Designing a minibinder against a bacterial four helix bundle

The target is a bacterial four helix bundle protein, and the sequence used here may be just one domain of it.

Target sequence: MDKRDEKAGVRFRAGITSHRKMIVWQSIDELDTIVQRILTKIPQKEYKMRAQIDSASDSIGANFVEGYYSGFLPEYLRFLSYSRPSLGELQERVRRLLRKQYVDKSDYDRFDERAAKTLYLLNRLIYSLKEKHEMKE

The site is mostly helical. It includes the aromatic residues Trp25, Phe64, Tyr68 and Tyr69, the acidic residues Asp29, Asp32, Asp54, Asp58 and Glu66, and a loop carrying Arg11, Ile16 and Thr17. The binder is a helical protein of 88 residues.

Starting design: MTRRQVRAARRRLRGVRTFGQVRRSVRAMDDRQLEELLEWLRRHAGDMDVVREVLREIDGTRLSPSDRRLLLYFGLAAVWVGLRRAEQ

Computed backbone of the complex, before any changes:
């Protein structure tokens, strides 16, 4: 056993297709699909706004993959918790698009519903992983 | 990642700068291109723990086409993360 694994007790390795992880990954992907569609509707002159929204959405998925790649439960939880502020930033920036009338209410409501679902699923996964970590004590 | 894995990943992901570019490339693939990606993962990345898990699931489970694409996307995304870390 590697010395770096000793403190975590057990190297946490769950298949990507476990129900909670697959559902979260799927929801992140669906959220980004909506975001990319919205981005096509923003005027090109708003290049900074478009880049910031694209980056916030990318960060959600990247943190999810990065956390899984780490293989250590404390680091997995840390990276998953980083997805929450990225999601919050995305939500705020897309809300501003509605105020600027770059998206209509229908597109905004679709985004908002998926974002809320993604946050819920992410929180359920984090809670589940924290329970497993505490049970080792 | 090994040096060999890094070289293969660098060639596969030439010009890919963002996570979104990985996603968009897999979304654009037809079935033949997805099978080519699967074989690429087996040949060049099969020793990575994350990719081994993806391959095990694909080989051991009957998946919908969308779930298969989603797993292959996750596998390629993991290679991209590994490449970024190796190049830091």
């Amino acid at each position: 056993m590697d010395k770096r694994d000793e403190k975590a007790g057990v190297r946490f390795r769950a298949g990507i297709t476990s129900h909670r992880k697959m559902i979260v990954w799927q929801s992140i992907d669906e959220l980004d699909t909506i975001v990319q569609r919205i981005l096509t509707k923003i005027p090109q002159k708003e290049y900074k706004m478009r880049a910031q929204i694209d980056s916030a959405s990318d960060s959600i998925g990247a943190n999810f993959v990065e956390g899984y790649y780490s293989g250590f439960l404390p680091e997995y939880l840390r990276f998953l918790s980083y997805s929450r502020p990225s999601l919050g930033e995305l939500q705020e920036r897309v809300r501003r698009l509605l105020r600027k009338q770059y998206v209509d209410k229908s597109d905004y409501d679709r985004f908002d519903e998926r974002a809320a679902k993604t946050l819920y699923l992410l929180n359920r996964l984090i809670y589940s992983l924290k329970e497993k970590h505490e049970m080792k004590e | 990642m090994t040096r060999r894995q890094v070289r293969a990943a660098r060639r596969r992901l030439r010009g890919v700068r963002t996570f979104g570019q990985v996603r968009r490339s897999v979304r654009a693939m037809d079935d033949r291109q997805l099978e080519e990606l699967l074989e690429w993962l087996r040949r060049h990345a099969g020793d990575m723990d994350v990719v081994r898990e993806v391959l095990r699931e694909i080989d051991g489970t009957r998946l919908s086409p969308s779930d298969r694409r989603l797993l292959l996307y996750f596998g390629l995304a993991a290679v991209w993360v590994g490449l970024r870390r190796a190049e830091q």

All structures and outcomes here are computed, with binding judged from predicted complexes rather than measured. In each round, a script mutates the running best, and the variant is compared with it.

Round 1. Problem: What happens when the binder's Phe19 goes to Met, Glu57 to Leu and Ala78 to Ser?

Solution: The variant underperforms in silico. Phe19, in helix 2, lies against target Trp25, Asp58, Gly61, Ala62 and Val65. Met keeps the Ala62 and Val65 packing and adds a backbone hydrogen bond to Asp58. Leu57 trades a hydrogen bond with target Thr17 for packing on Gly15 and Ile16, while position 78 remains peripheral. Either loss could matter, and the starting design stays.

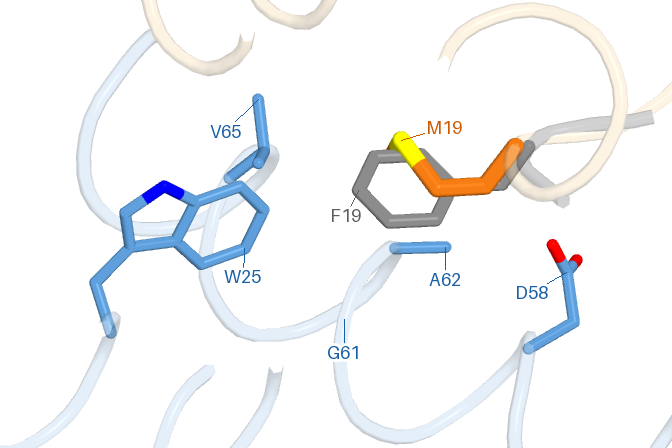
Phe19 to Met near target Trp25, Ala62 and Val65, with the old side chain gray, the new one orange and target residues blue. Dashes in these pictures mark polar contacts in a single prediction; the discussion ignores those that don't recur across predictions.

Round 2. Problem: How does the binder fare with Phe19 to Tyr, Arg24 to Leu and Phe74 to Met?

Solution: It is far inferior by the score. No reliable pose emerges, so the new contacts are unknown. Phe74, in helix 5, had nestled among target Ile16, Trp25, Phe64, Val65 and Tyr68, whereas Arg24 only grazed Asp54. Altering both phenylalanines may disrupt the hydrophobic center of the interface.

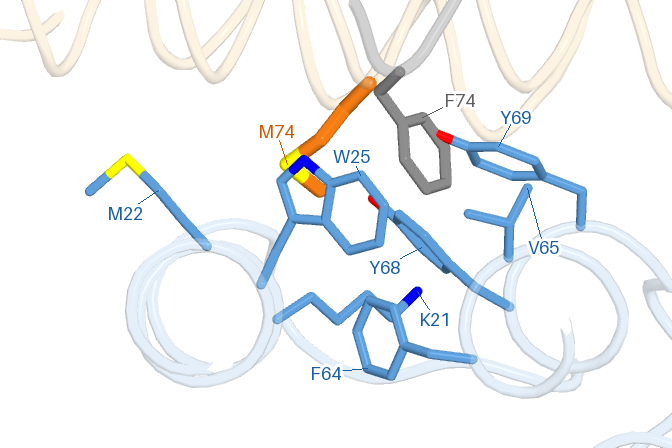
Phe74 to Met beside target Trp25, Phe64, Val65 and Tyr68.

Round 3. Problem: What does Arg32 to Glu do in the binder's helix 3?

Solution: It is predicted to improve binding and is carried forward. Neither side chain touches the target consistently, but binder Arg23 gains salt bridges to target Asp54 and Asp58. The charge reversal may act indirectly on this arginine-rich binder, though the contacts do not show how.

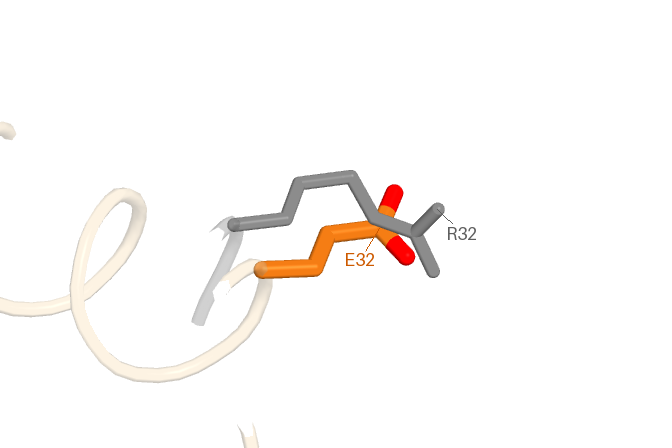
Arg32 to Glu, with no target residue close enough to draw.

Round 4. Problem: What comes of Asp49 to Glu, Tyr73 to Leu and Phe74 to Leu?

Solution: The trio outperforms the running best in silico and replaces it. Leu73 rests on target Trp25 as Tyr did, and position 49 has no stable contact before or after. Leu74 retains Trp25 and Tyr68 but leaves Ile16, Phe64 and Val65. Binder Arg23 and Arg24 also lose salt bridges to target Asp54, so the contacts do not explain the gain.

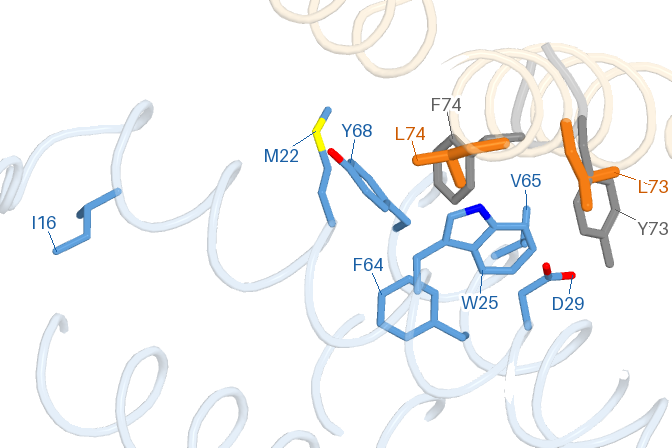
Phe74 to Leu and Tyr73 to Leu near target Trp25, Val65 and Tyr68.

Round 5. Problem: What is the effect of Phe19 to Lys, Val54 to Ile and Arg85 to Phe?

Solution: These mutations are predicted to impair binding severely, and no dependable complex forms. Lys puts a charge where a ring met target Trp25, and Phe85 cannot supply Arg's salt bridge to target Glu66. Binder Val54 had only brushed target Met22. Burying the lysine could be costly, but that mutation is not isolated.

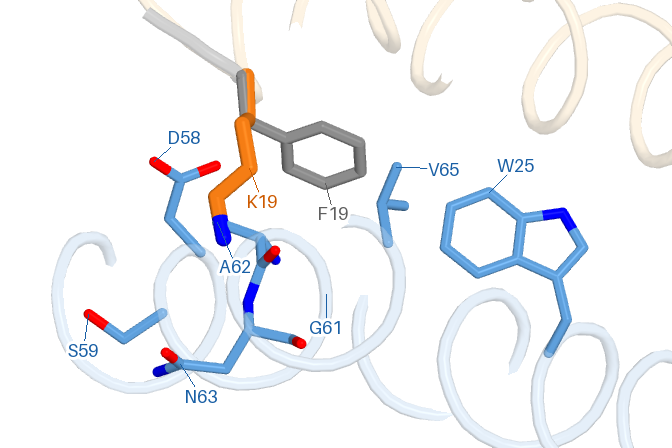
Phe19 to Lys, laid onto the earlier design's pose, near target Trp25, Asp58 and Ala62.

Round 6. Problem: Where do Glu53 to Arg, Leu71 to Val and Ala77 to Ile take the design?

Solution: It underperforms badly in silico, with no trustworthy pose. Glu53, in helix 4, had hydrogen bonded to target Ser18 and Tyr68. In helix 5, Leu71 had rested on target Met22 and Ala77 on Val65. Reversed charge, shorter reach or added bulk could each be responsible.

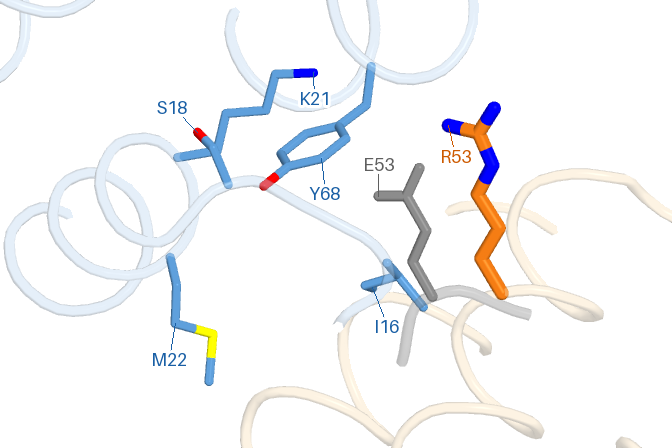
Glu53 to Arg near target Ser18, Lys21 and Tyr68.

Round 7. Problem: What about Met1 to Arg, at the binder's N terminus?

Solution: This is predicted to be strongly deleterious, leaving the binder's placement uncertain. Met1 made only glancing contact with target Tyr69, which does not account for so large an effect.

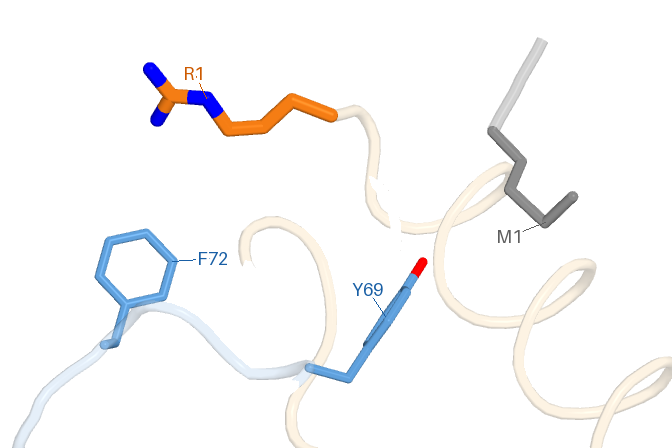
Met1 to Arg, laid onto the earlier design's pose, near target Tyr69 and Phe72.

Round 8. Problem: How do His44 to Asn, Leu74 to Phe and Gly75 to Ala play out?

Solution: The set is predicted to strengthen binding and becomes the running best. Phe74 recovers target Ile16, Phe64 and Val65 while keeping Trp25 and Tyr68. Binder Arg24 now pairs with target Asp54, and binder Glu49 with target Arg11. Asn44 and Ala75 make no lasting target contact, although alanine generally stabilizes helices better than glycine. Fuller packing by the ring is a plausible cause, but the credit belongs to the set.

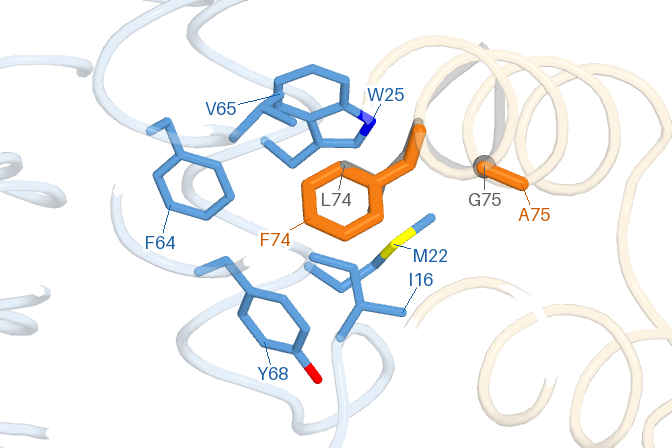
Leu74 to Phe and Gly75 to Ala near target Ile16, Trp25, Phe64 and Tyr68.

Round 9. Problem: What does Glu53 to Thr do in helix 4?

Solution: It is predicted to weaken binding. Glu hydrogen bonds to target Tyr68, which the shorter Thr scarcely reaches. Binder Glu49 also loses target Arg11, and binder Leu71 loses target Thr17. Side-chain length probably matters here, since both residues can form hydrogen bonds.

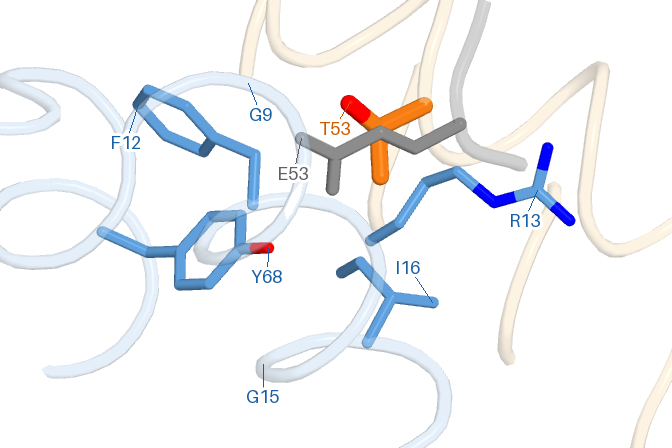
Glu53 to Thr near target Arg13, Ile16 and Tyr68.

Round 10. Problem: What follows from Arg24 to Lys, Glu53 to Pro and Phe74 to Tyr?

Solution: The result is inferior by the score. Lys24 preserves the salt bridge to target Asp54. Pro53 exchanges the Tyr68 hydrogen bond for packing on target Ala14, and may strain its helix. Tyr74 holds target Trp25 and Tyr68 but loses Ile16, Phe64 and Val65, perhaps because a hydroxyl suits this nonpolar patch poorly.

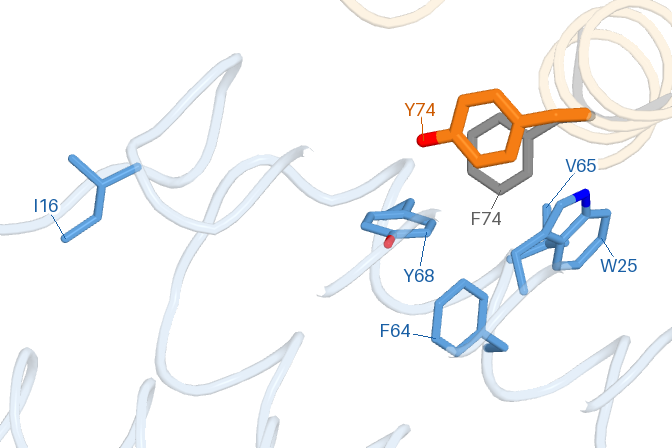
Phe74 to Tyr among target Ile16, Trp25, Phe64, Val65 and Tyr68.

Round 11. Problem: How do Phe19 to Tyr, Glu53 to Gln and Arg85 to Ile compare?

Solution: They underperform by a wide margin in silico. Tyr19 keeps Phe's contacts and adds target Asp58, while Gln53 still bonds to target Tyr68. Ile85 stays against target Tyr69 but gives up the Glu66 salt bridge, and binder Glu49 loses target Arg11. With so much preserved, the contacts only partly explain the drop.

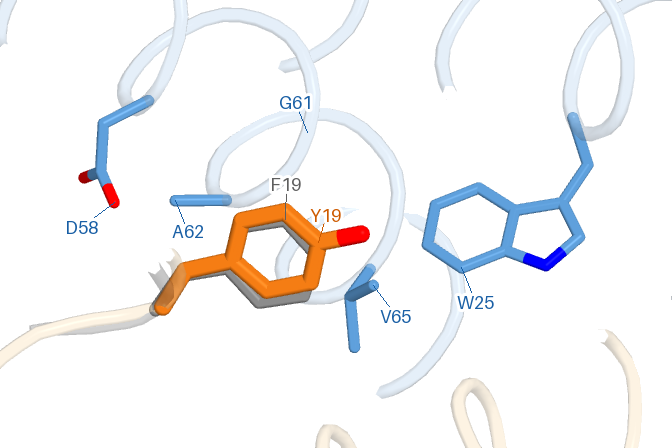
Phe19 to Tyr near target Trp25, Asp58, Gly61 and Ala62.

Round 12. Problem: What does Ala78 to Met do in helix 5?

Solution: It is predicted to be neutral, so Ala stays. Where Ala hardly reached target Val65 and Tyr69, Met lies against both and against Tyr68. There seems to be room here, but filling it brings no clear benefit.

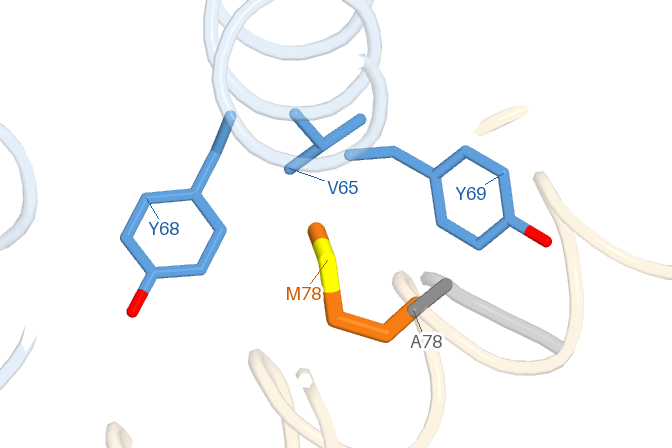
Ala78 to Met beside target Val65, Tyr68 and Tyr69.

Round 13. Problem: What about Arg85 to Tyr, near the binder's C terminus?

Solution: The variant roughly ties the running best in silico and is not adopted. Tyr replaces the salt bridge to target Glu66 with a hydrogen bond and packing, and still meets Tyr69. A polar link may therefore suffice without a charge. Binder Glu49 loses target Arg11 at no evident cost.

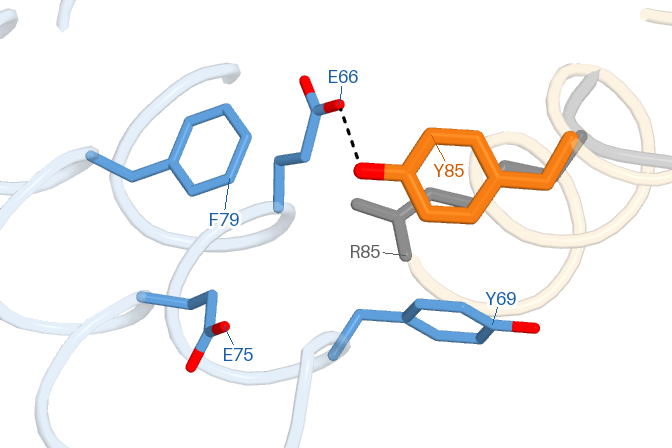
Arg85 to Tyr near target Glu66 and Tyr69.

Round 14. Problem: What happens with Ala77 to Val in helix 5?

Solution: It is predicted to impair binding sharply. Both side chains touch target Val65, but salt bridges break elsewhere: binder Arg24 loses target Asp54, and binder Arg27 loses target Asp29. New hydrogen bonds to target Thr33 and Gln36 evidently do not compensate. The branched side chain may shift the binder in a tight spot, which would also fit the Ile variant in round 6.

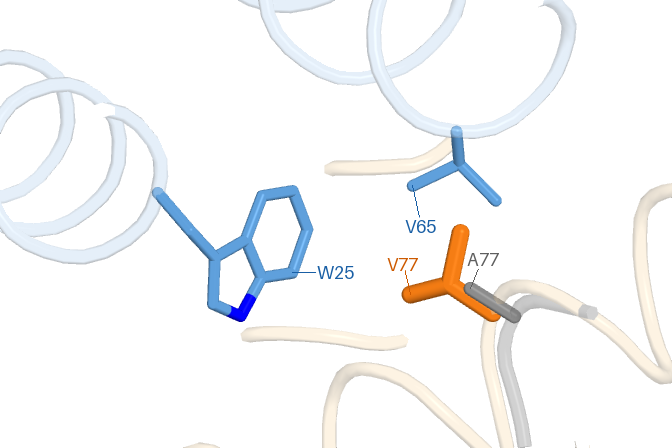
Ala77 to Val near target Trp25 and Val65.

Round 15. Problem: What do Gly20 to Pro, Val50 to Trp and Val81 to Ile bring?

Solution: The combination is predicted to be highly deleterious and yields no credible pose. Gly20's backbone had hydrogen bonded to target Asp58, and proline lacks an amide hydrogen to donate. Val50 had sat on target Tyr68 and Tyr69, and Val81 on Glu66 and Tyr69, so larger replacements may also crowd the interface.

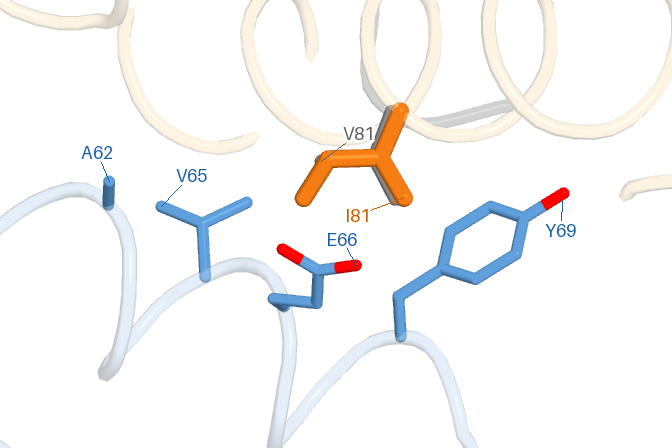
Val81 to Ile, laid onto the earlier design's pose, near target Val65, Glu66 and Tyr69.

Round 16. Problem: How does Phe19 to Leu fare in helix 2?

Solution: It is predicted to weaken binding. Leu keeps target Gly61 and gains a backbone hydrogen bond to Asp58, but loses Trp25 and Ala62. Binder Asp67 also loses its hydrogen bond to target Gln26. As with Met in round 1, the side chain leaves Trp25, suggesting that a broad, flat ring fits this surface better.

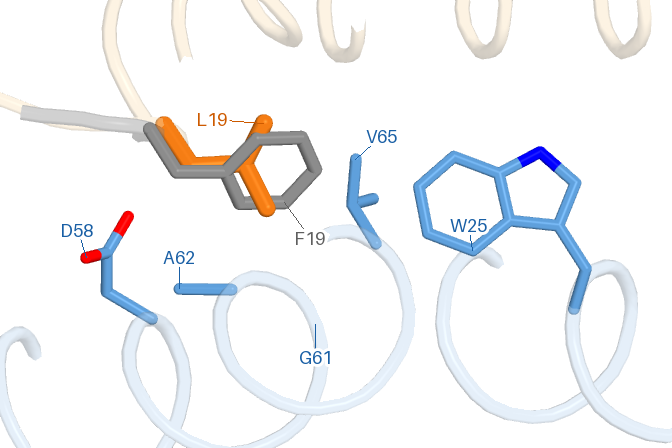
Phe19 to Leu near target Trp25, Asp58, Gly61 and Ala62.

The overall best is the round 8 design, which is far superior to the start by the score and has a confidently predicted interface. It carries Arg32 to Glu, His44 to Asn, Asp49 to Glu, Tyr73 to Leu and Gly75 to Ala, with Phe74 restored.

Final design: MTRRQVRAARRRLRGVRTFGQVRRSVRAMDDEQLEELLEWLRRNAGDMEVVREVLREIDGTRLSPSDRRLLLLFALAAVWVGLRRAEQ

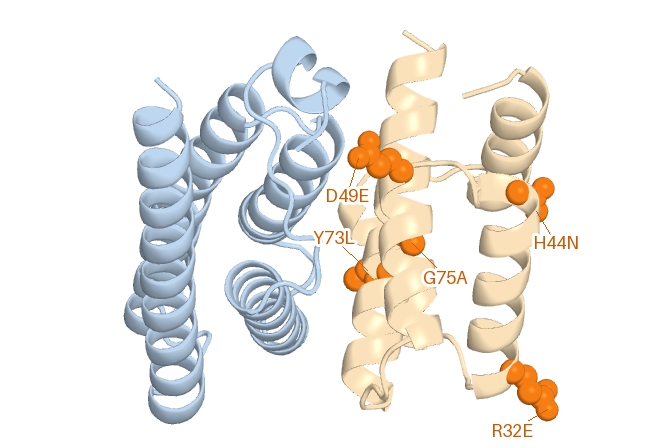
The whole final complex, with the target pale blue, the binder pale orange and side chains that differ from the start as orange spheres.

What does this target want from a binder? The predictions favor phenylalanine at binder positions 19 and 74, both against target Trp25, with Phe74 also reaching Ile16, Phe64, Val65 and Tyr68. Leu74 is workable but covers less. Binder leucines 70, 71 and 73 extend the packing, Val50 and Val81 meet target Tyr69, and position 77 is best kept small.

Around this core, the predictions favor basic binder residues at 23, 24 and 27, facing target Asp32, Asp54 and Asp29. Target Glu66 pairs with binder Arg84 and Arg85, though Tyr serves about as well at 85. Binder position 53 appears to need a long polar side chain for target Tyr68, and Gly20 offers its backbone to target Asp58.

The clearest changes to avoid, by these predictions, are Val at binder position 77, Leu at 19, Thr at 53 and, for unexplained reasons, Arg at 1. Proline at 20 or 53 and tyrosine at 19 or 74 are also suspect, though they appear only alongside other mutations.